The target is a bacterial DUF4411 family protein.

Target sequence: MTQPARTYLLDTNVFVEAHRRYYGFDICPGFWHWLLHHQQANHIVSIDRVRQELKTGDVLDQWIKDTAPSDLFHSTQDAAVIAHFASMMGWVQASTQFKPAAKSQFANVADGWLAAYAKAHGHVLVTHEEYAPDAKKSVPLPNVCKQFGIQYLDTFAMLRELQARFLWEQA

Starting minibinder sequence: NEIYEIMKELARIIILLYKIINKLQEKAYDSDDEEAEKLIKKLDKIAVKLMMELYQLAKEVVGDDDNAVEFIKRLLEE

Predicted complex (target, then binder):
């Protein structure tokens, strides 16, 4: 059965949670090799603003600088992406649900650019955030996705859709 | 006519700001230049504010969100 190709767009926390909790480089190097394999196959991408958020000086930052290909993180300086970002910011600013501090924080993080990039290119956004219809103190990325018709899922659903299999290897 | 020309000029300013931001980011990426990073954040906030104003103008002219997005995209491309 042939399915339409999907491209998965990774938010910042996908990298951070993988590194810190789920797939540490020392425990599961296979996850990182798998990620780069699918990046080369154009199944996995991220954006320049996520790369900026990952400039933290830790092992993950070092992996991005030394091992990850530079084109894993795409430029958001594109007319379609900018136009969608402007529309999404307009919706957030006009909302009576979110507190001013939440709106300000959303403007300062990669989330809006991730949503705009996903919308412009038809990508599936990969995030561990959850839809929160009554959120006031934050602007959750899934709330933006639902408003703008962007598909989203978490790392584990992405792994299943791309049929990842990580096996323990006897040393 | 006149509002259209104003929107074109706003789009040109936004594009220029992002070109400047990109050049600063390339310069600052591996250098830990805190002053460049502060400037990048300031310029990005200005660009976002201009984008918000451009979007509101486009929405008033075109009257609907999807057409406003397409309209802005065209302005930014020229």
């Amino acid at each position: 059965m042939t399915q339409p190709a999907r491209t998965y767009l990774l938010d910042t926390n996908v990298f951070v949670e993988a590194h810190r909790r789920y797939y540490g480089f020392d425990i599961c190097p296979g996850f990182w090799h798998w990620l780069l394999h699918h990046q080369q196959a154009n199944h996995i991408v991220s954006i320049d603003r996520v790369r900026q958020e990952l400039k933290t000086g830790d092992v993950l930052d070092q992996w991005i600088k030394d091992t990850a290909p530079s084109d894993l993180f795409h430029s958001t300086q594109d007319a379609a992406v900018i136009a969608h970002f402007a529309s999404m910011m307009g919706w957030v600013q006009a909302s009576t649900q979110f507190k001013p501090a939440a709106k300000s924080q959303f403007a300062n993080v990669a989330d809006g650019w991730l949503a705009a990039y996903a919308k412009a290119h038809g990508h599936v956004l990969v995030t561990h955030e959850e839809y929160a219809p009554d959120a006031k103190k934050s602007v959750p990325l899934p709330n933006v996705c639902k408003q703008f018709g962007i598909q989203y899922l978490d790392t584990f659903a992405m792994l299943r859709e791309l049929q990842a299999r990580f096996l323990w290897e006897q040393a | 006519n006149e509002i259209y020309e104003i929107m074109k000029e706003l789009a040109r300013i936004i594009i220029l700001l992002y070109k400047i931001i990109n050049k600063l980011q390339e310069k600052a990426y591996d250098s830990d230049d805190e002053e460049a990073e502060k400037l990048i954040k300031k310029l990005d906030k200005i660009a976002v504010k201009l984008m918000m104003e451009l979007y509101q103008l486009a929405k008033e002219v075109v009257g609907d969100d999807d057409n406003a997005v397409e309209f802005i995209k065209r302005l930014l491309e020229e």

Every structure described here, and every gain, loss or lack of change in binding, is a computational estimate rather than a measurement.

## Candidate 1: Y18H and Y29W

Both mutations are in the binder's first helix. Tyr18 lies against the target's Gln77, Ile82 and Trp113, with a backbone hydrogen bond to Gln77, while Tyr29 leans on the target's Arg51 and hydrogen bonds to it.

The predicted effect is positive, and this candidate becomes the template. His18 keeps the Gln77 and Ile82 contacts but lets go of Trp113. Trp29 gives up the hydrogen bond to Arg51, yet spreads across the target's Arg51, Lys55, Ile64 and Lys65 and makes a backbone hydrogen bond with Lys55. A broad indole suits the long aliphatic stems of arginine and lysine, which may explain the gain, though the two mutations are not tested separately.

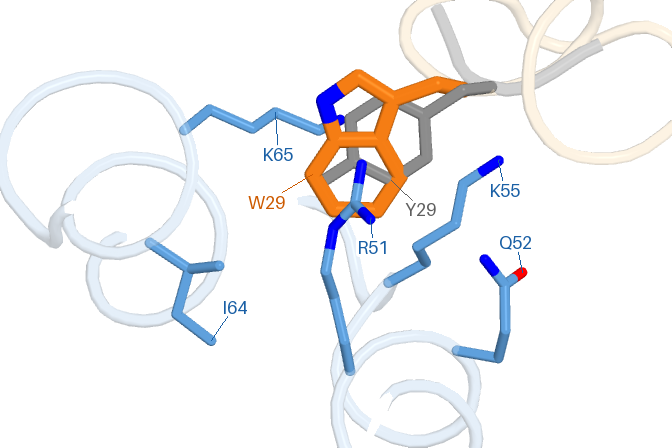
Y29W with the target's Arg51, Gln52, Lys55, Ile64 and Lys65, showing the old side chain in gray, the new one in orange and target residues in blue. These views use one predicted model apiece and draw its polar contacts as dashes; the description keeps to bonds found in a majority of the models.

## Candidate 2: W29Y, S31W and D44S

The binder's Trp29, covering the patch around the target's Arg51, returns to tyrosine. Ser31, in the following loop, only grazes the target's Lys55, and Asp44 in the second helix forms a salt bridge with the target's Arg49.

This candidate is predicted to bind far worse. Tyr29 reaches only Arg51 and Lys65, Trp31 finds no stable partner, and Ser44 hardly reaches Arg49. A tryptophan in the loop does not seem to replace one on the helix, but the smaller ring and the lost salt bridge could both contribute.

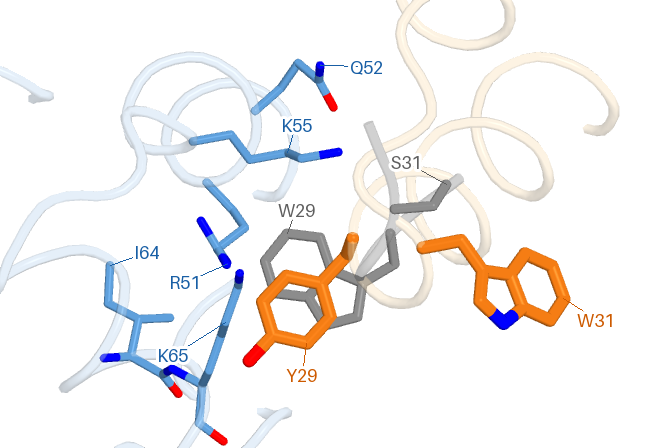
W29Y and S31W, with the target's Arg51, Gln52, Lys55, Ile64 and Lys65.

## Candidate 3: D30T

Asp30, at the end of the binder's first helix, makes only glancing contact with the target's Lys65.

Predicted affinity is essentially unchanged, and the template stays. Thr30 has no lasting contact with the target. Nearby, the binder's Glu26 and Asp32 gain salt bridges to the target's Arg51 and Lys55, while Trp29 loses its backbone hydrogen bond. Position 30 itself appears peripheral.

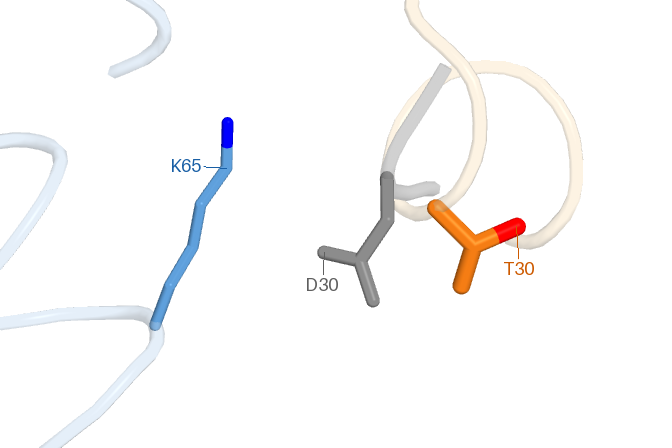
D30T beside the target's Lys65.

## Candidate 4: Q25M

Gln25 sits one helical turn before Trp29 in the binder and rests against the target's Gln52.

With methionine here, predicted affinity increases, and the candidate becomes the template. Met25 keeps Gln52 and extends to the target's Asp48 and Arg49. These residues are polar at their tips, but a flexible, nonpolar side chain can lie along their carbon stems without the cost of burying an amide, which is the likely advantage. The binder also gains a salt bridge from Glu26 to the target's Arg51 and a contact from Met51 to the target's Ala86, although Trp29 loses its backbone hydrogen bond.

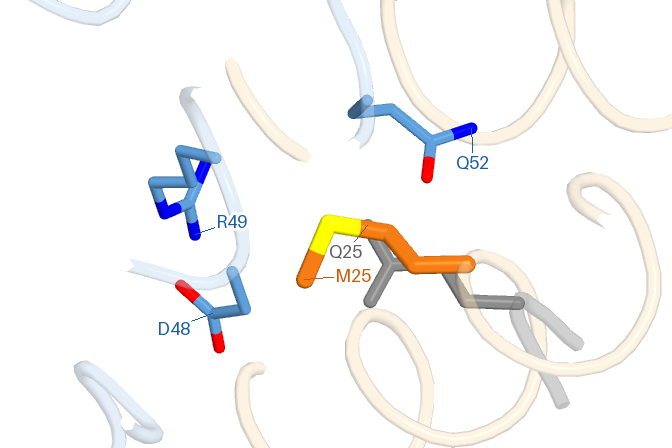
Q25M with the target's Asp48, Arg49 and Gln52.

## Candidate 5: A28L and I72A

Ala28, in the binder's first helix, makes a backbone hydrogen bond to the target's Lys55. Ile72, in the third helix, sits against the target's Ala83.

The pair is predicted to bind worse, so neither mutation is kept. Leu28 preserves the hydrogen bond but adds no contact, and Ala72 is almost out of reach of Ala83. Shortening position 72 this much plausibly leaves a gap, although the bulkier Leu28 may share the responsibility.

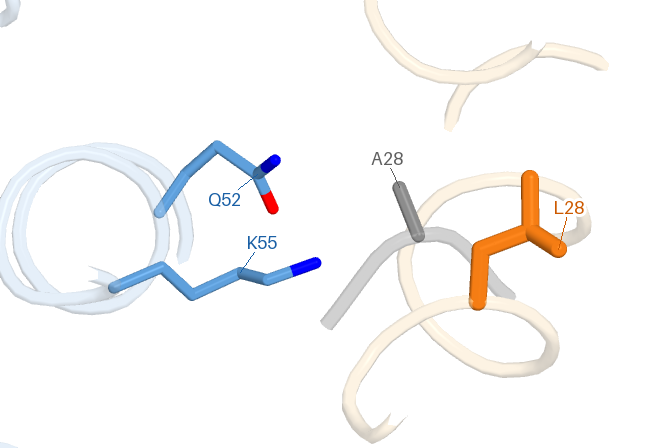
A28L with the target's Gln52 and Lys55.

## Candidate 6: I14W, K73Y and L76I

Ile14, in the binder's first helix, just brushes the target's Ile82. In the third helix, Lys73 lies over the target's Ala79 and Ala80, and Leu76 meets Ala79 and Ile82.

The predicted effect is strongly negative, and the template stands. Trp14 reaches the target's Ile82 and Phe85, Tyr73 moves to Ala83, and Ile76 meets Ile82 and Ala83, so both third-helix residues leave Ala79. The binder's His18 also loses Ile82, and its Val48 loses Phe85. The new shapes seem to displace an existing close fit, though no one mutation can be singled out.

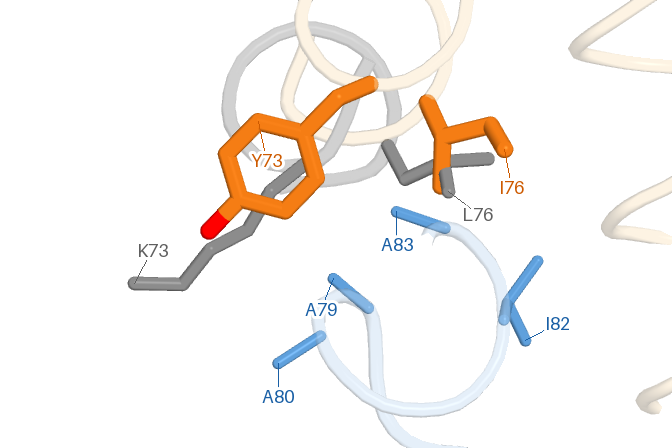
L76I and K73Y with the target's Ala79, Ala80, Ile82 and Ala83.

## Candidate 7: E26I

Glu26, in the binder's first helix, forms a salt bridge with the target's Arg51.

Predicted affinity decreases sharply, and the mutation is dropped. Ile26 makes no persistent contact, and its neighbors slip: Met25 loses the target's Arg49, Ala28 its hydrogen bond to Lys55, and Trp29 its contact with Ile64. The missing salt bridge need not be the cause, since a β-branched side chain could also unsettle how this end of the helix sits.

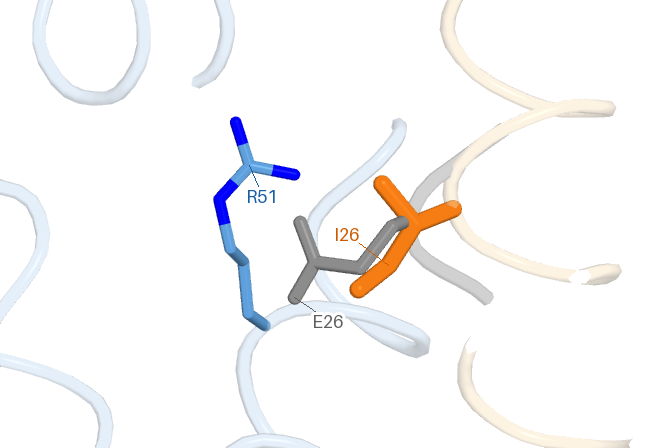
E26I beside the target's Arg51.

## Candidate 8: D65E and I72V

Both positions are in the binder's third helix. Asp65 has no regular partner on the target, while Ile72 touches the target's Ala83.

The predicted effect is neutral, leaving the template as it is. Glu65 likewise stays clear of the target, and Val72 still reaches Ala83. Valine apparently retains enough bulk for a contact that alanine nearly lost.

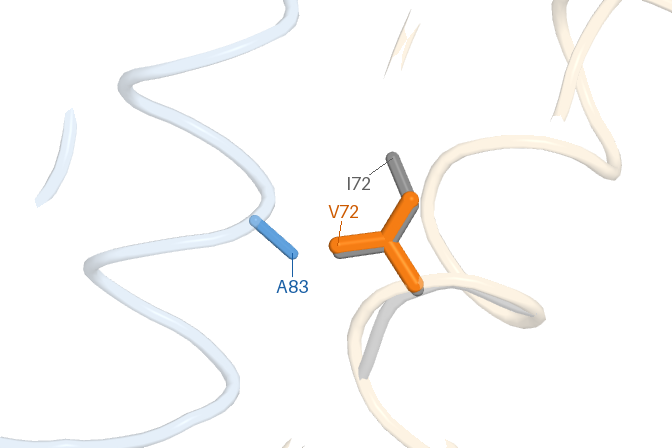
I72V with the target's Ala83.

## Candidate 9: M25Q and D44S

The binder's Met25 lies along the target's Asp48, Arg49 and Gln52, and its Asp44 pairs with that same Arg49.

This combination is predicted to bind worse and is not carried forward. Gln25 touches only Gln52, and Ser44 has no consistent contact, so neither holds Arg49. Undoing the favorable Q25M could account for the decline, which leaves the cost of the serine uncertain.

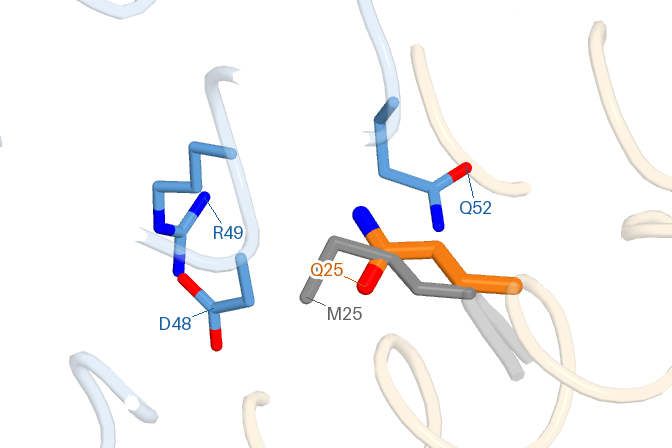
M25Q with the target's Asp48, Arg49 and Gln52.

## Candidate 10: K45Q

Lys45, in the binder's second helix, skims the target's Asn108.

There is no appreciable change in predicted affinity, and the template keeps its lysine. Gln45 touches Asn108 just as lightly, suggesting that the positive charge matters little at this edge of the interface.

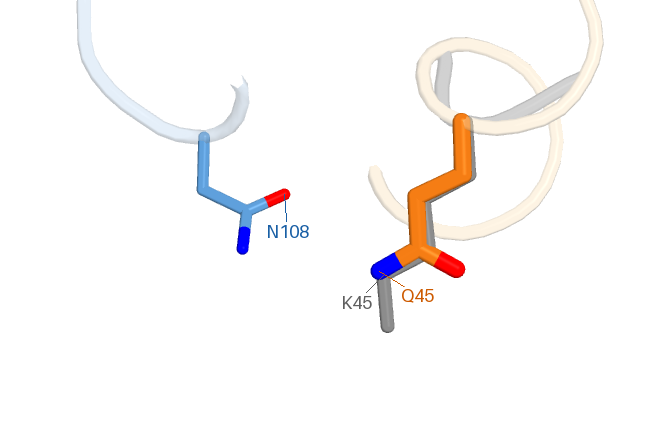
K45Q beside the target's Asn108.

## Candidate 11: I14V, M51K and Y55R

The binder's Ile14 is at the fringe of the target's Ile82. In the second helix, Met51 nestles among the target's Ile82, Phe85, Ala86 and Trp113, and Tyr55 lies over Ala86, Ser87 and Gly90.

The predicted effect is severely negative, and the template is retained. The binder no longer settles into a reliable position, so its new contacts cannot be described. The likeliest explanation is that Lys51 and Arg55 bring positive charges onto a largely nonpolar surface with no acidic partner, though their effects cannot be separated from each other or from I14V.

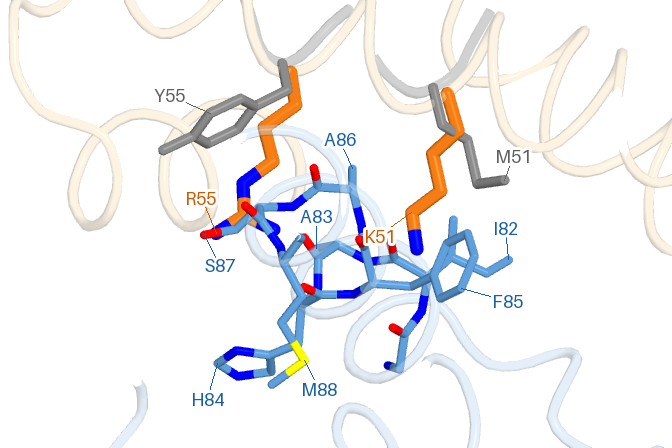
M51K and Y55R, with the variant laid onto the earlier design's pose beside the target's Val81 through Met88.

## Candidate 12: N22F and I72V

Asn22, in the binder's first helix, makes faint contact with the target's Asp48, Ser75 and Gln77. The binder's Ile72 rests on the target's Ala83.

This candidate is predicted to bind about as well as the template, which stays. Phe22 sits firmly against Asp48 and Ser75, and Val72 keeps Ala83. The binder's Trp29 shifts toward the target's Asp48 and Gln52 and away from Ile64, while Met25 loses Arg49 and Glu26 loses its salt bridge. The gains and losses may simply cancel.

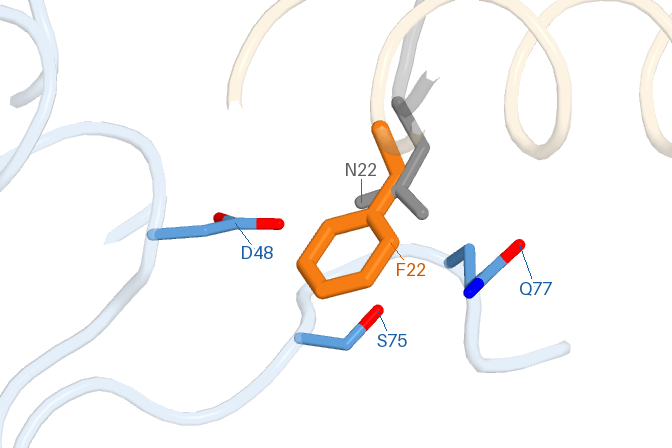
N22F with the target's Asp48, Ser75 and Gln77.

## Candidate 13: E26Y

Tyrosine replaces the binder's Glu26, the salt-bridge partner of the target's Arg51.

Predicted affinity holds roughly level, and the template is unchanged. Tyr26 makes no stable contact. The binder's Trp29 leaves the target's Lys55, Ile64 and Lys65 for Asp48 and a hydrogen bond to Gln52, which may compensate. The salt bridge therefore looks dispensable, and the large penalty for E26I probably reflects something particular to isoleucine that the contacts do not fully explain.

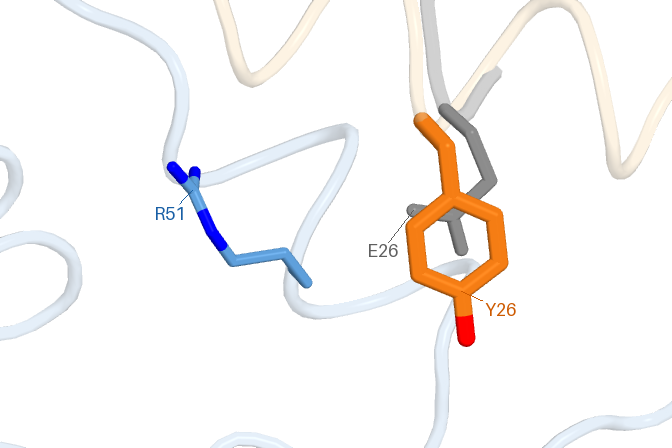
E26Y beside the target's Arg51.

## Candidate 14: L76F

Leu76, near the end of the binder's third helix, fits against the target's Ala79 and Ile82.

The phenylalanine variant is predicted to bind much worse and is set aside. Phe76 meets the target's Ile82, Ala83 and Ala86, but the binder's Val69 loses Ala83 and His84, and its Lys73 loses Ala79. The rigid ring probably levers the third helix out of its seat. Leucine's particular shape seems to matter, as the isoleucine in candidate 6 also left Ala79.

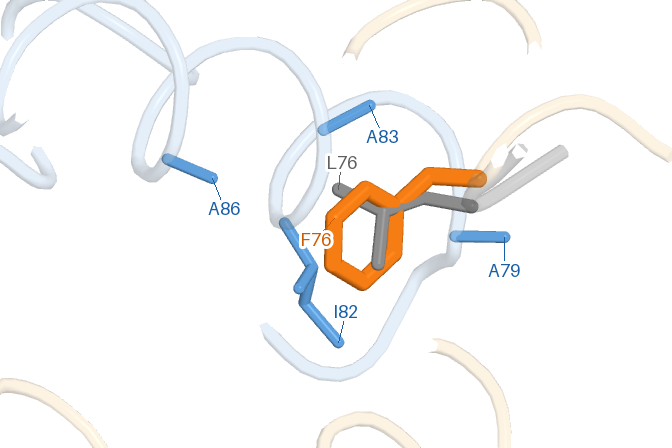
L76F, with the old binder laid onto the new pose beside the target's Ala79, Ile82, Ala83 and Ala86.

## Candidate 15: H18M, D44N and M52L

His18, in the binder's first helix, touches the target's Ile82 and Trp113. In the second helix, Asp44 forms its salt bridge with the target's Arg49, and Met52 lies against the target's Met89 and Gln93.

Predicted affinity increases, and all three mutations are carried forward. Met18 and Leu52 keep their predecessors' partners. Asn44 hydrogen bonds to both Arg49 and the backbone of the target's Ala107, and the binder's Lys19 gains a backbone hydrogen bond to the target's Gln77. Methionine may suit the nonpolar patch better than histidine, and an amide can both donate and accept hydrogen bonds, but the credit cannot be divided among the mutations.

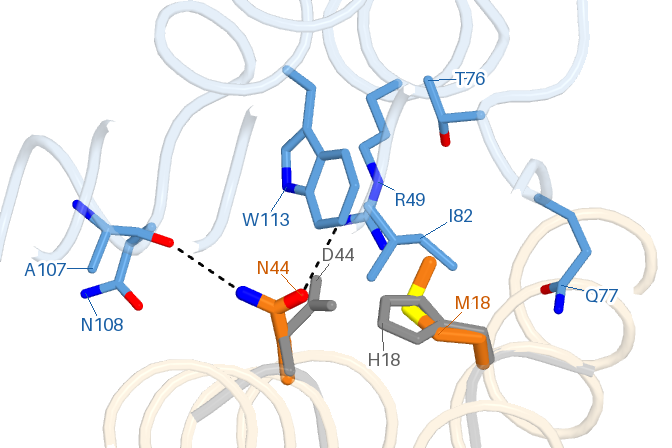
H18M and D44N with the target's Arg49, Thr76, Gln77, Ile82, Ala107, Asn108 and Trp113.

## What the target wants from a binder

Candidate 15 is the best design overall. It carries Y18M, Q25M, Y29W, D44N and M52L and is predicted to bind far better than the starting design, with a confidently modelled interface.

Final sequence: NEIYEIMKELARIIILLMKIINKLMEKAWDSDDEEAEKLIKKLNKIAVKLMLELYQLAKEVVGDDDNAVEFIKRLLEE

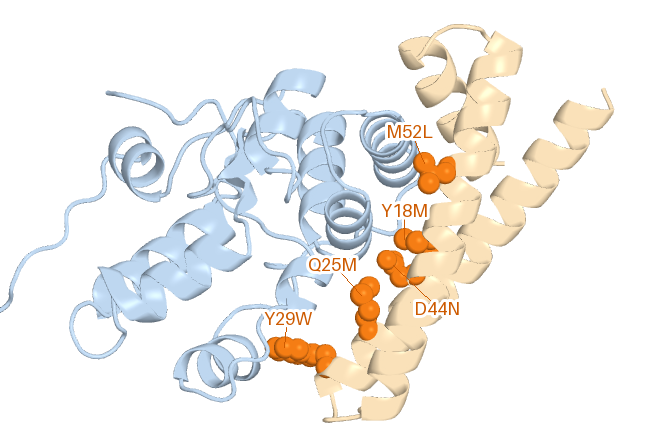
The whole final complex, with the target in pale blue, the binder in pale orange and the side chains that differ from the start as orange spheres.

The predictions favor a close, uncharged fit over the target's helix from Ala79 to Gln93 and the adjoining Trp113. The binder's Met18 and Met51 cover Ile82 and Trp113, its Val48 and Leu52 meet Phe85 and Met89, and its Tyr55 lies over the small residues around Gly90. The third helix appears to need leucine at 76 and about the bulk of isoleucine or valine at 72.

On the target's polar patch from Asp48 to Lys65, the predictions favor nonpolar surface laid along the side-chain stems: methionine at binder position 25 and, with less direct evidence, tryptophan at 29. At binder position 44, aspartate or asparagine can engage the target's Arg49, whereas both serine variants fare worse, albeit alongside other mutations. Binder positions 30, 45 and 65 seem tolerant of the substitutions tried.

The predictions argue against phenylalanine at binder position 76 and isoleucine at 26 and, from combined mutations only, against positive charges at 51 and 55 or alanine at 72. Added bulk appears useful only where it leaves the neighboring contacts in place.